# A nanobody against a Ruminococcus DUF2087 protein

The target was a DUF2087 domain-containing protein from Ruminococcus, possibly one domain of a longer chain: MTDEKYIRKAENFYDKGKLISYPNKVPVRMIVLKRIAEKFEYGRKYTEKEVNRIIAEQILFSDVALIRRELYQNRFINRLPDCSEYWRE

The starting nanobody (VHH) was: EVQLVESGGGLVQPGGSLRLSCAASGFFIYINNMSWVRQAPGKGLEWVSYINWINDRTNYADSVKGRFTISRDNSKNTLYLQMNSLRAEDTASYYCARSRGGPGDPDVWGQGTLVTVSS

This is the structural model for those sequences.
């Protein structure tokens, strides 16, 4: 029930399968971030450029860096301190 | 820290019912695929049930289909396994697991809860 409500709310933020804006409510944020995180393969290392490209394919707004930061801060992806390598967690 | 803690196991007679619980902490179950896995004494691991976070699609091993039901209460961050019509062969330690990609790819495990089905 609760997850169904938030999933339905998350759909309001999509147009033709792409995210049109970043939600304000934390439970809805987790859903959209998880959907983007699922585009990353486990066990693979990515450059920041590759991470940005994957994110850009999922969103219709320009702030890729916001989403990359949110994926990292909410532990969907991790990285080296110098941002030379990213991976899905 | 990420943890799964199972409870609800015990001794039950054949044909009886039990409901197992799995409390999650350190992550949200509503955005994760979750599984139940069991291990009979002296045997290997056997996958039991799976729930997909996106569409709530559930899957069951043939040995439990029609008798067991996986569910979750996201407000309590808790996964459940309702076990009906229990048989002696259901005797096992039952583990809750978070699955990364599919039912066979667990990355977080609980400690297990023992279910004994005996006359």
């Amino acid at each position: 029930m609760t997850d169904e409500k938030y999933i339905r709310k998350a759909e309001n933020f999509y147009d033709k399968g792409k995210l049109i804006s970043y939600p304000n409510k934390v439970p809805v944020r987790m859903i959209v971030l998880k959907r983007i995180a699922e585009k990353f393969e486990y066990g693979r290392k990515y450059t920041e450029k590759e991470v940005n490209r994957i994110i850009a394919e999922q969103i219709l707004f320009s702030d890729v860096a916001l989403i990359r930061r949110e994926l990292y801060q909410n532990r969907f992806i991790n990285r080296l301190p110098d941002c030379s390598e990213y991976w899905r967690e | 820290e990420v943890q799964l803690v199972e409870s609800g196991g015990g001794l039950v007679q054949p044909g009886g019912s039990l409901r197992l619980s799995c409390a999650a902490s350190g992550f949200f179950i509503y955005i994760n695929n979750m599984s139940w896995v069991r291990q009979a004494p002296g045997k290997g691991l056997e996958w039991v049930s799976y729930i997909n976070w996106i569409n709530d699609r559930t899957n069951y091993a043939d040995s439990v289909k029609g008798r067991f039901t996986i569910s979750r209460d996201n407000s309590k961050n808790t996964l459940y396994l309702q076990m009906n019509s229990l048989r002696a062969e259901d005797t096992a330690s039952y583990y809750c697991a978070r699955s990364r990609g599919g039912p066979g790819d667990p990355d977080v495990w609980g400690q297990g809860t023992l279910v004994t089905v005996s006359s």

The site was mostly helical, comprising target I7, E11, V26, P27, M30, I31, K34, R35 and E38, with Y42 and F76 in loops and R88 in a strand. Numbering runs sequentially along each chain, without an antibody scheme. Every structure and outcome described here was computed, and none was measured. Each candidate carried changes to the nanobody and was compared with the template, the best design up to that point.

## The three binding loops

N32M, in CDR1, underperformed the starting design in silico. Neither version could be placed reliably on the target, so there were no trustworthy contacts to explain the difference.

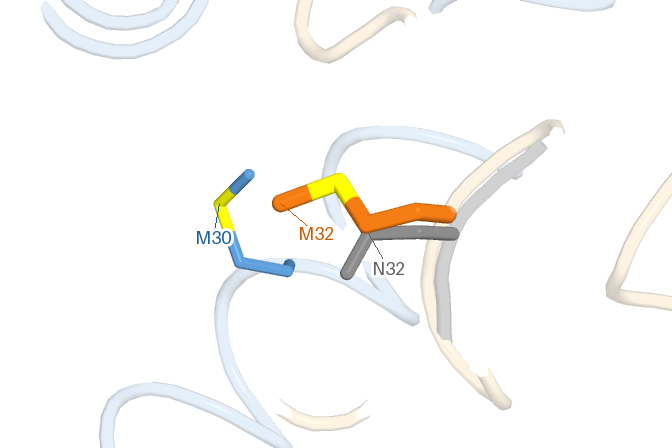
N32M near target M30, with the old binder laid onto the new pose; in close-ups the old side chain is gray, the new one orange and target residues blue. In every panel, a dashed line is a polar contact in that particular model; the text follows the consensus of the predictions, so the two can differ.

I31D/N32G/D56N/R100W, spread over all three loops, came out behind in the prediction. Its position on the target remained uncertain, and no single change could be blamed.

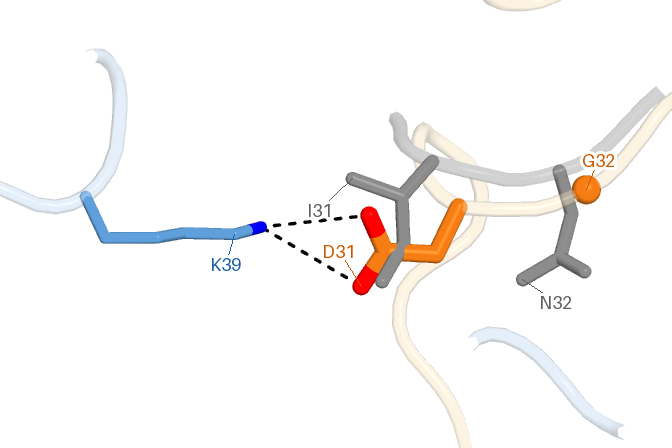
I31D/N32G near target K39, with the old binder laid onto the new pose.

Y30L/R57K, in CDR1 and CDR2, was disfavored by the calculation. It replaced an aromatic ring with a smaller aliphatic group and exchanged one positive side chain for another, but no dependable interface emerged.

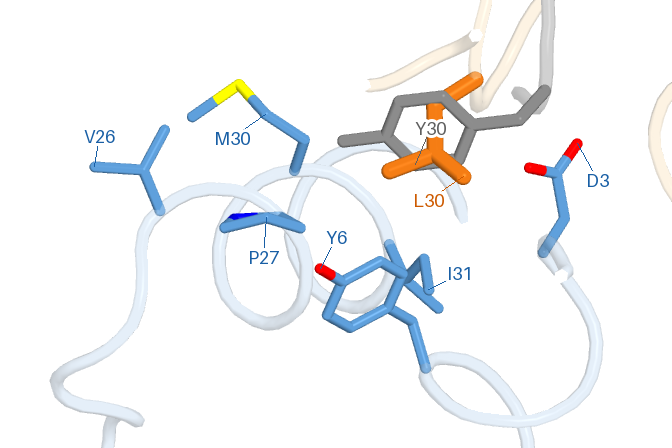
Y30L with target D3, Y6, V26, P27, M30 and I31.

G104F, in CDR3, finished about level with the template in silico. The added ring left the binding mode unresolved, and the starting design was retained.

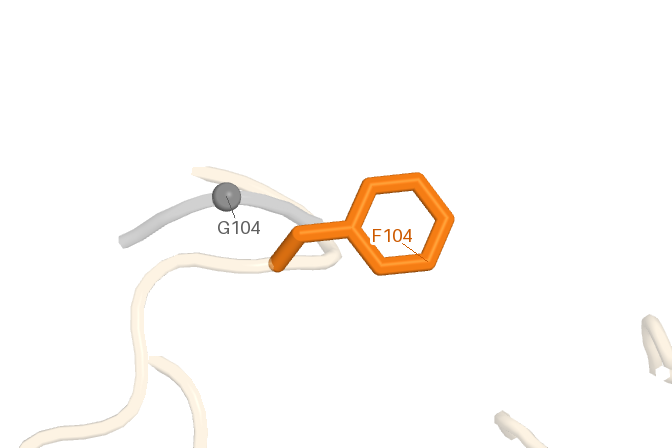
G104F, with no target residue close enough to draw.

Y30L/I51Q/I54D/D56A produced a large predicted gain and became the template. The nanobody now had a defined pose, with its L30 resting against target E4, Y6, P27 and I31, a largely nonpolar surface well suited to leucine. In CDR2, Q51 made no consistent contact, A56 grazed target M1, and D54 sat near the like charge of target E38. Credit belonged to the set, particularly as Y30L had already appeared in a losing candidate.

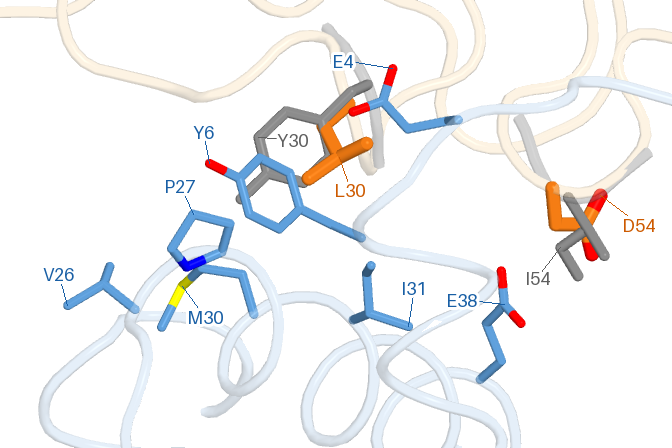
Y30L/I54D with target E4, Y6, V26, P27, M30, I31 and E38.

I29L/R57K outperformed that template in silico, and both changes were carried forward. Neither position touched the target steadily before or after. Elsewhere, binder D54 gained a salt bridge to target R35, while binder L30 picked up target D3 and lost Y6. These conservative changes may have adjusted how the loops sat, though their separate contributions were unknown.

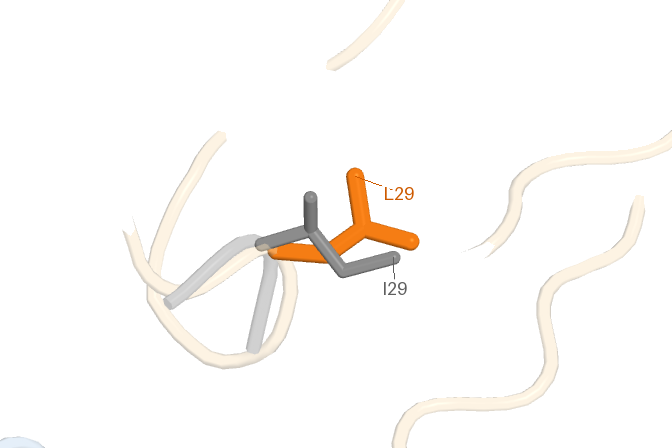
I29L, with no target residue close enough to draw.

## CDR1 and CDR2 along the helical face

L30W/G101N brought a large predicted loss, and the pose became unreliable. Binder L30 had lain against target D3, P27 and I31, whereas G101 in CDR3 had made no steady contact. Tryptophan may have been too bulky for the leucine's place, but an effect of losing the flexible glycine could not be excluded.

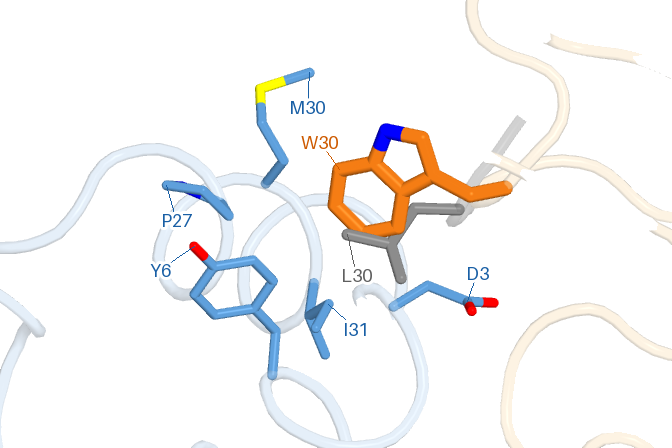
L30W with target D3, Y6, P27, M30 and I31.

F28P/D54I came out far behind in the prediction, with no clear placement on the target. It removed both the ring that had leaned on target M30 and the carboxylate paired with target R35. Proline also restricts the backbone, so lost packing, lost charge pairing and a distorted CDR1 were all plausible causes.

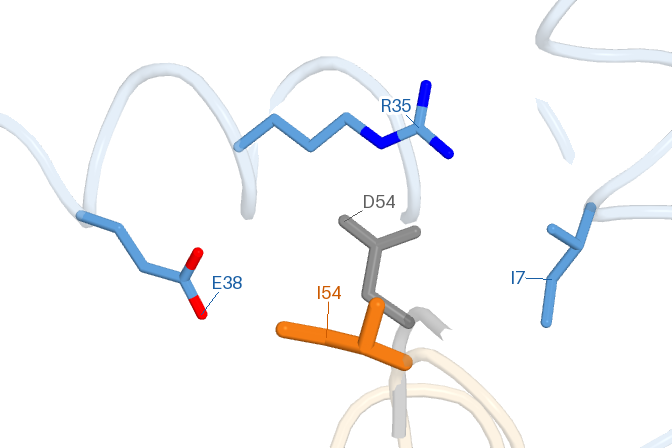
D54I with target I7, R35 and E38.

L30F, on its own, was strongly disfavored by the calculation. The phenylalanine still met target P27 and I31, exchanging D3 for M30, but the salt bridge from binder D54 to target R35 disappeared. The larger, flatter side chain probably shifted the nanobody enough to disturb CDR2. Being hydrophobic was evidently not sufficient here.

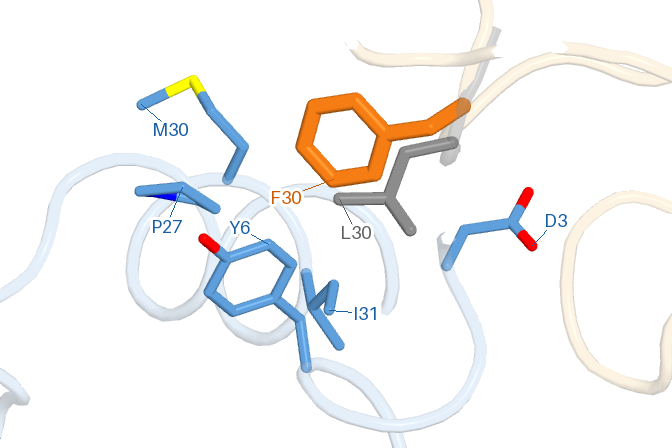
L30F with target D3, Y6, P27, M30 and I31.

I31Y/R100M underperformed by a wide margin in silico and lost the defined pose. In the template, binder I31 nestled among target M30, I31, K34 and F76, with a backbone hydrogen bond to K34, while binder R100 lay against target Y42. Tyrosine may have crowded a space suited to a compact branched side chain, although the CDR3 change could also have contributed.

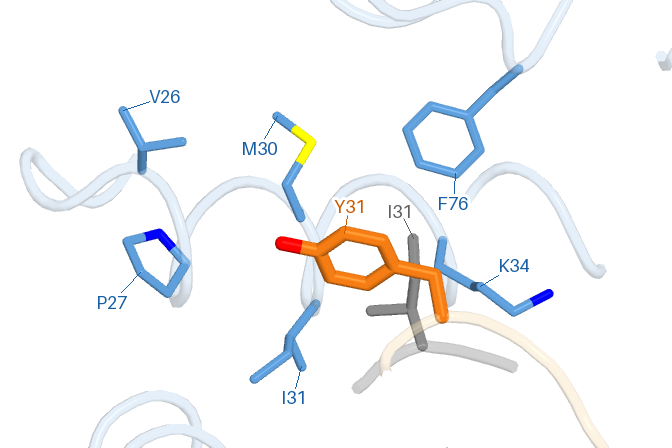
I31Y with target V26, P27, M30, I31, K34 and F76.

F28V/L30M/I31L/D54A gave a large predicted loss, again without a credible pose. The CDR1 changes kept their nonpolar character but reshaped the surface facing target P27, M30 and I31, and alanine could not pair with target R35. With so much altered together, the cause could not be assigned.

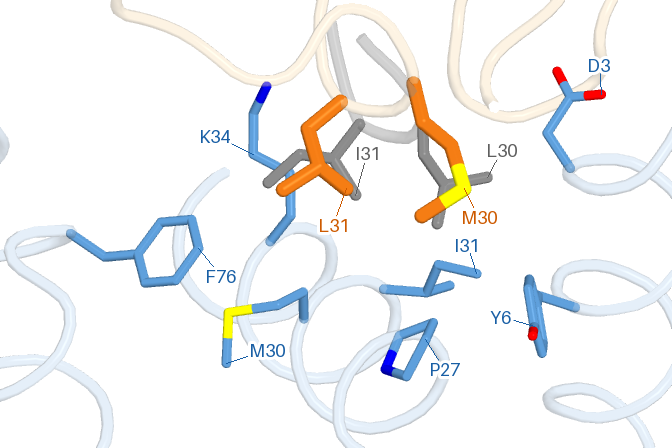
I31L/L30M with target D3, Y6, P27, M30, I31, K34 and F76.

L30K fell far behind the template in the prediction, and this change alone left the docking uncertain. Lysine might have paired with target D3, but the leucine had also covered target P27 and I31. Placing a charge against those nonpolar side chains was probably too costly.

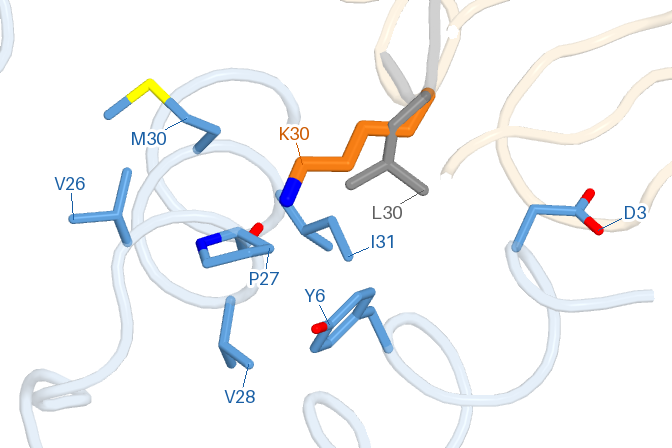
L30K, laid onto the earlier design's pose, with target D3, Y6, V26, P27, V28, M30 and I31.

D54R was disfavored by the calculation. Aspartate had formed a salt bridge with target R35 while sitting near the like charge of E38; arginine reversed this, pairing with E38 and approaching R35. Since each arrangement mixed attraction with repulsion, the result suggested that a short acid directed at R35 fitted better than a long base directed at E38.

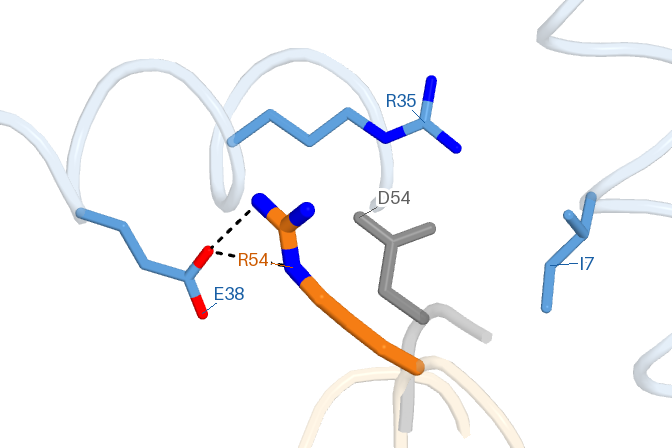
D54R with target I7, R35 and E38.

## CDR3 and the loop at target Y42

R100A/G101Y underperformed in silico. Alanine only brushed target Y42, against which the long arginine had rested, and the new binder Y101 took over that packing. However, the salt bridge between binder D54 and target R35 was lost, hinting that this way of reaching Y42 came at a cost across the interface.

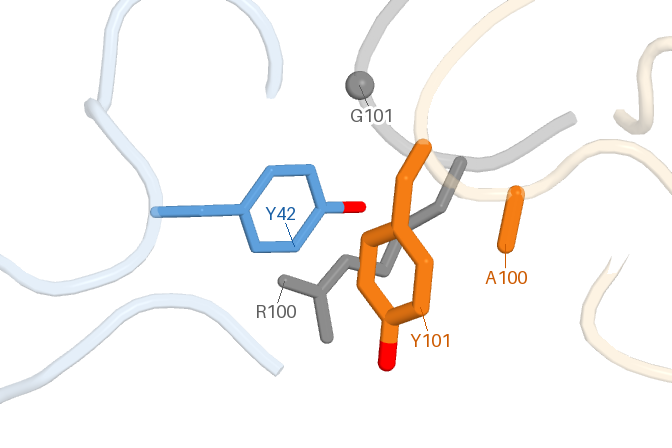
R100A/G101Y with target Y42.

I31G/R100L led to a large predicted loss and an undetermined pose. Glycine removed the side chain that had filled the space among target M30, I31, K34 and F76, and loosened a backbone that had hydrogen-bonded to K34. Leucine also replaced the arginine beside target Y42, so the two effects could not be separated.

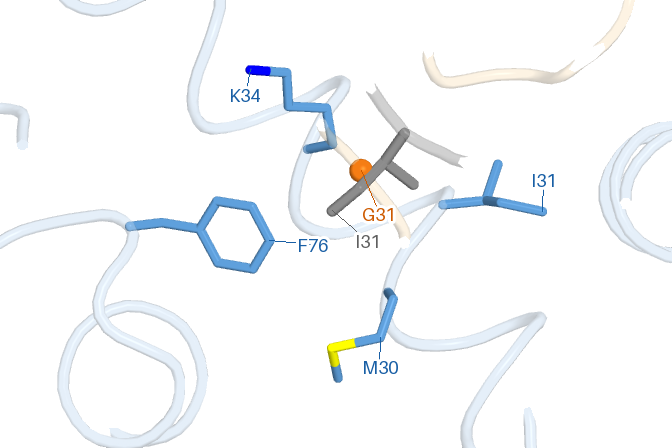
I31G with target M30, I31, K34 and F76.

S99L/G104F came out ahead in the prediction and became the template. Neither CDR3 position contacted the target consistently, before or after, and the only new feature was binder D54 approaching the like charge of target E11. The contacts therefore did not explain the gain, though the larger side chains may have steadied the loop. G104F had been neutral earlier, but on a different template, so S99L could not claim sole credit.

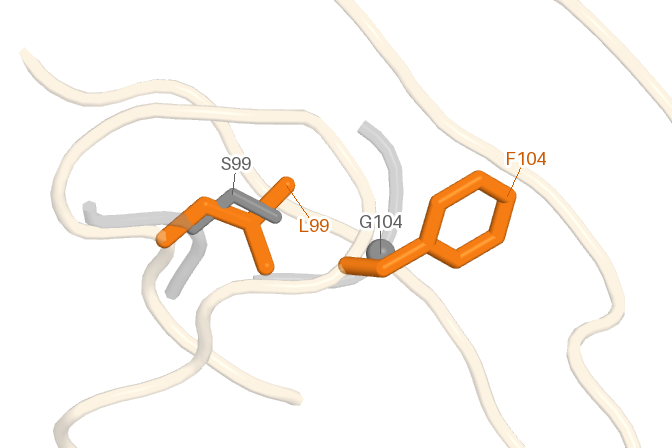
S99L/G104F, with no target residue close enough to draw.

## CDR1 beside target M30

F28W was favored by the calculation and was kept. Phenylalanine had rested on target M30, and tryptophan preserved that contact while extending over V26 and P27. The broader ring probably buried more of this nonpolar patch.

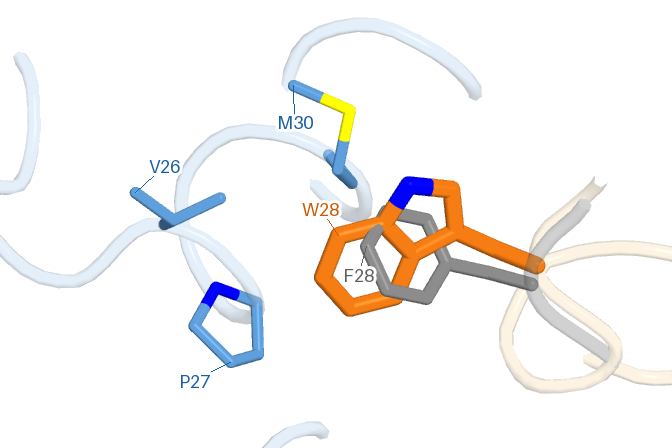
F28W with target V26, P27 and M30.

This candidate was the best overall, far ahead of the start in the prediction and with a confidently modelled interface. It carried F28W/I29L/Y30L/I51Q/I54D/D56A/R57K/S99L/G104F.

Its sequence was: EVQLVESGGGLVQPGGSLRLSCAASGFWLLINNMSWVRQAPGKGLEWVSYQNWDNAKTNYADSVKGRFTISRDNSKNTLYLQMNSLRAEDTASYYCARLRGGPFDPDVWGQGTLVTVSS

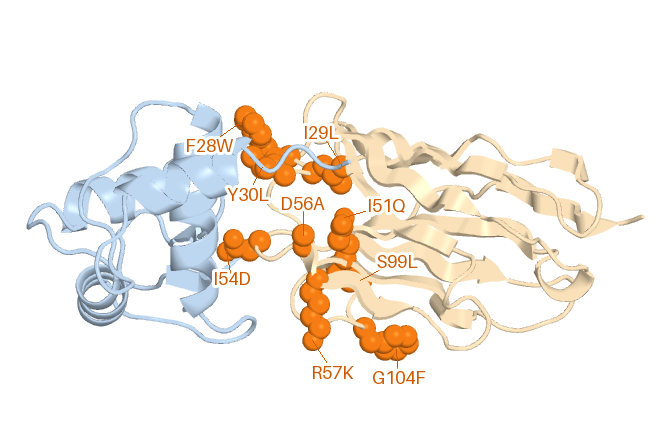
The final complex, with the target pale blue, the binder pale orange and side chains that differ from the start shown as orange spheres.

## What the target wants

The predictions favored a closely fitted hydrophobic CDR1. That meant a broad aromatic at binder position 28 over target V26, P27 and M30, and leucine at 30 against target P27 and I31. Binder I31 sat among target M30, I31, K34 and F76, with its backbone bonded to K34. Every candidate that replaced it lost ground, although always with other changes present.

In CDR2, binder W53 lay against target I7, I31, K34, R35 and E38 and hydrogen-bonded to E38; it was never varied, so its importance was inferred from contacts alone. Beside it, the calculations preferred aspartate at 54, paired with target R35 despite nearby E11. In CDR3, binder R100 engaged target Y42 through packing and a backbone hydrogen bond, though its side chain was never tested alone.

The clearest things to avoid, by these predictions, were an aromatic ring or a positive charge at binder position 30 and charge reversal at 54. Extra bulk paid at position 28 and cost heavily at 30, so size had to be matched to each part of the same nonpolar patch.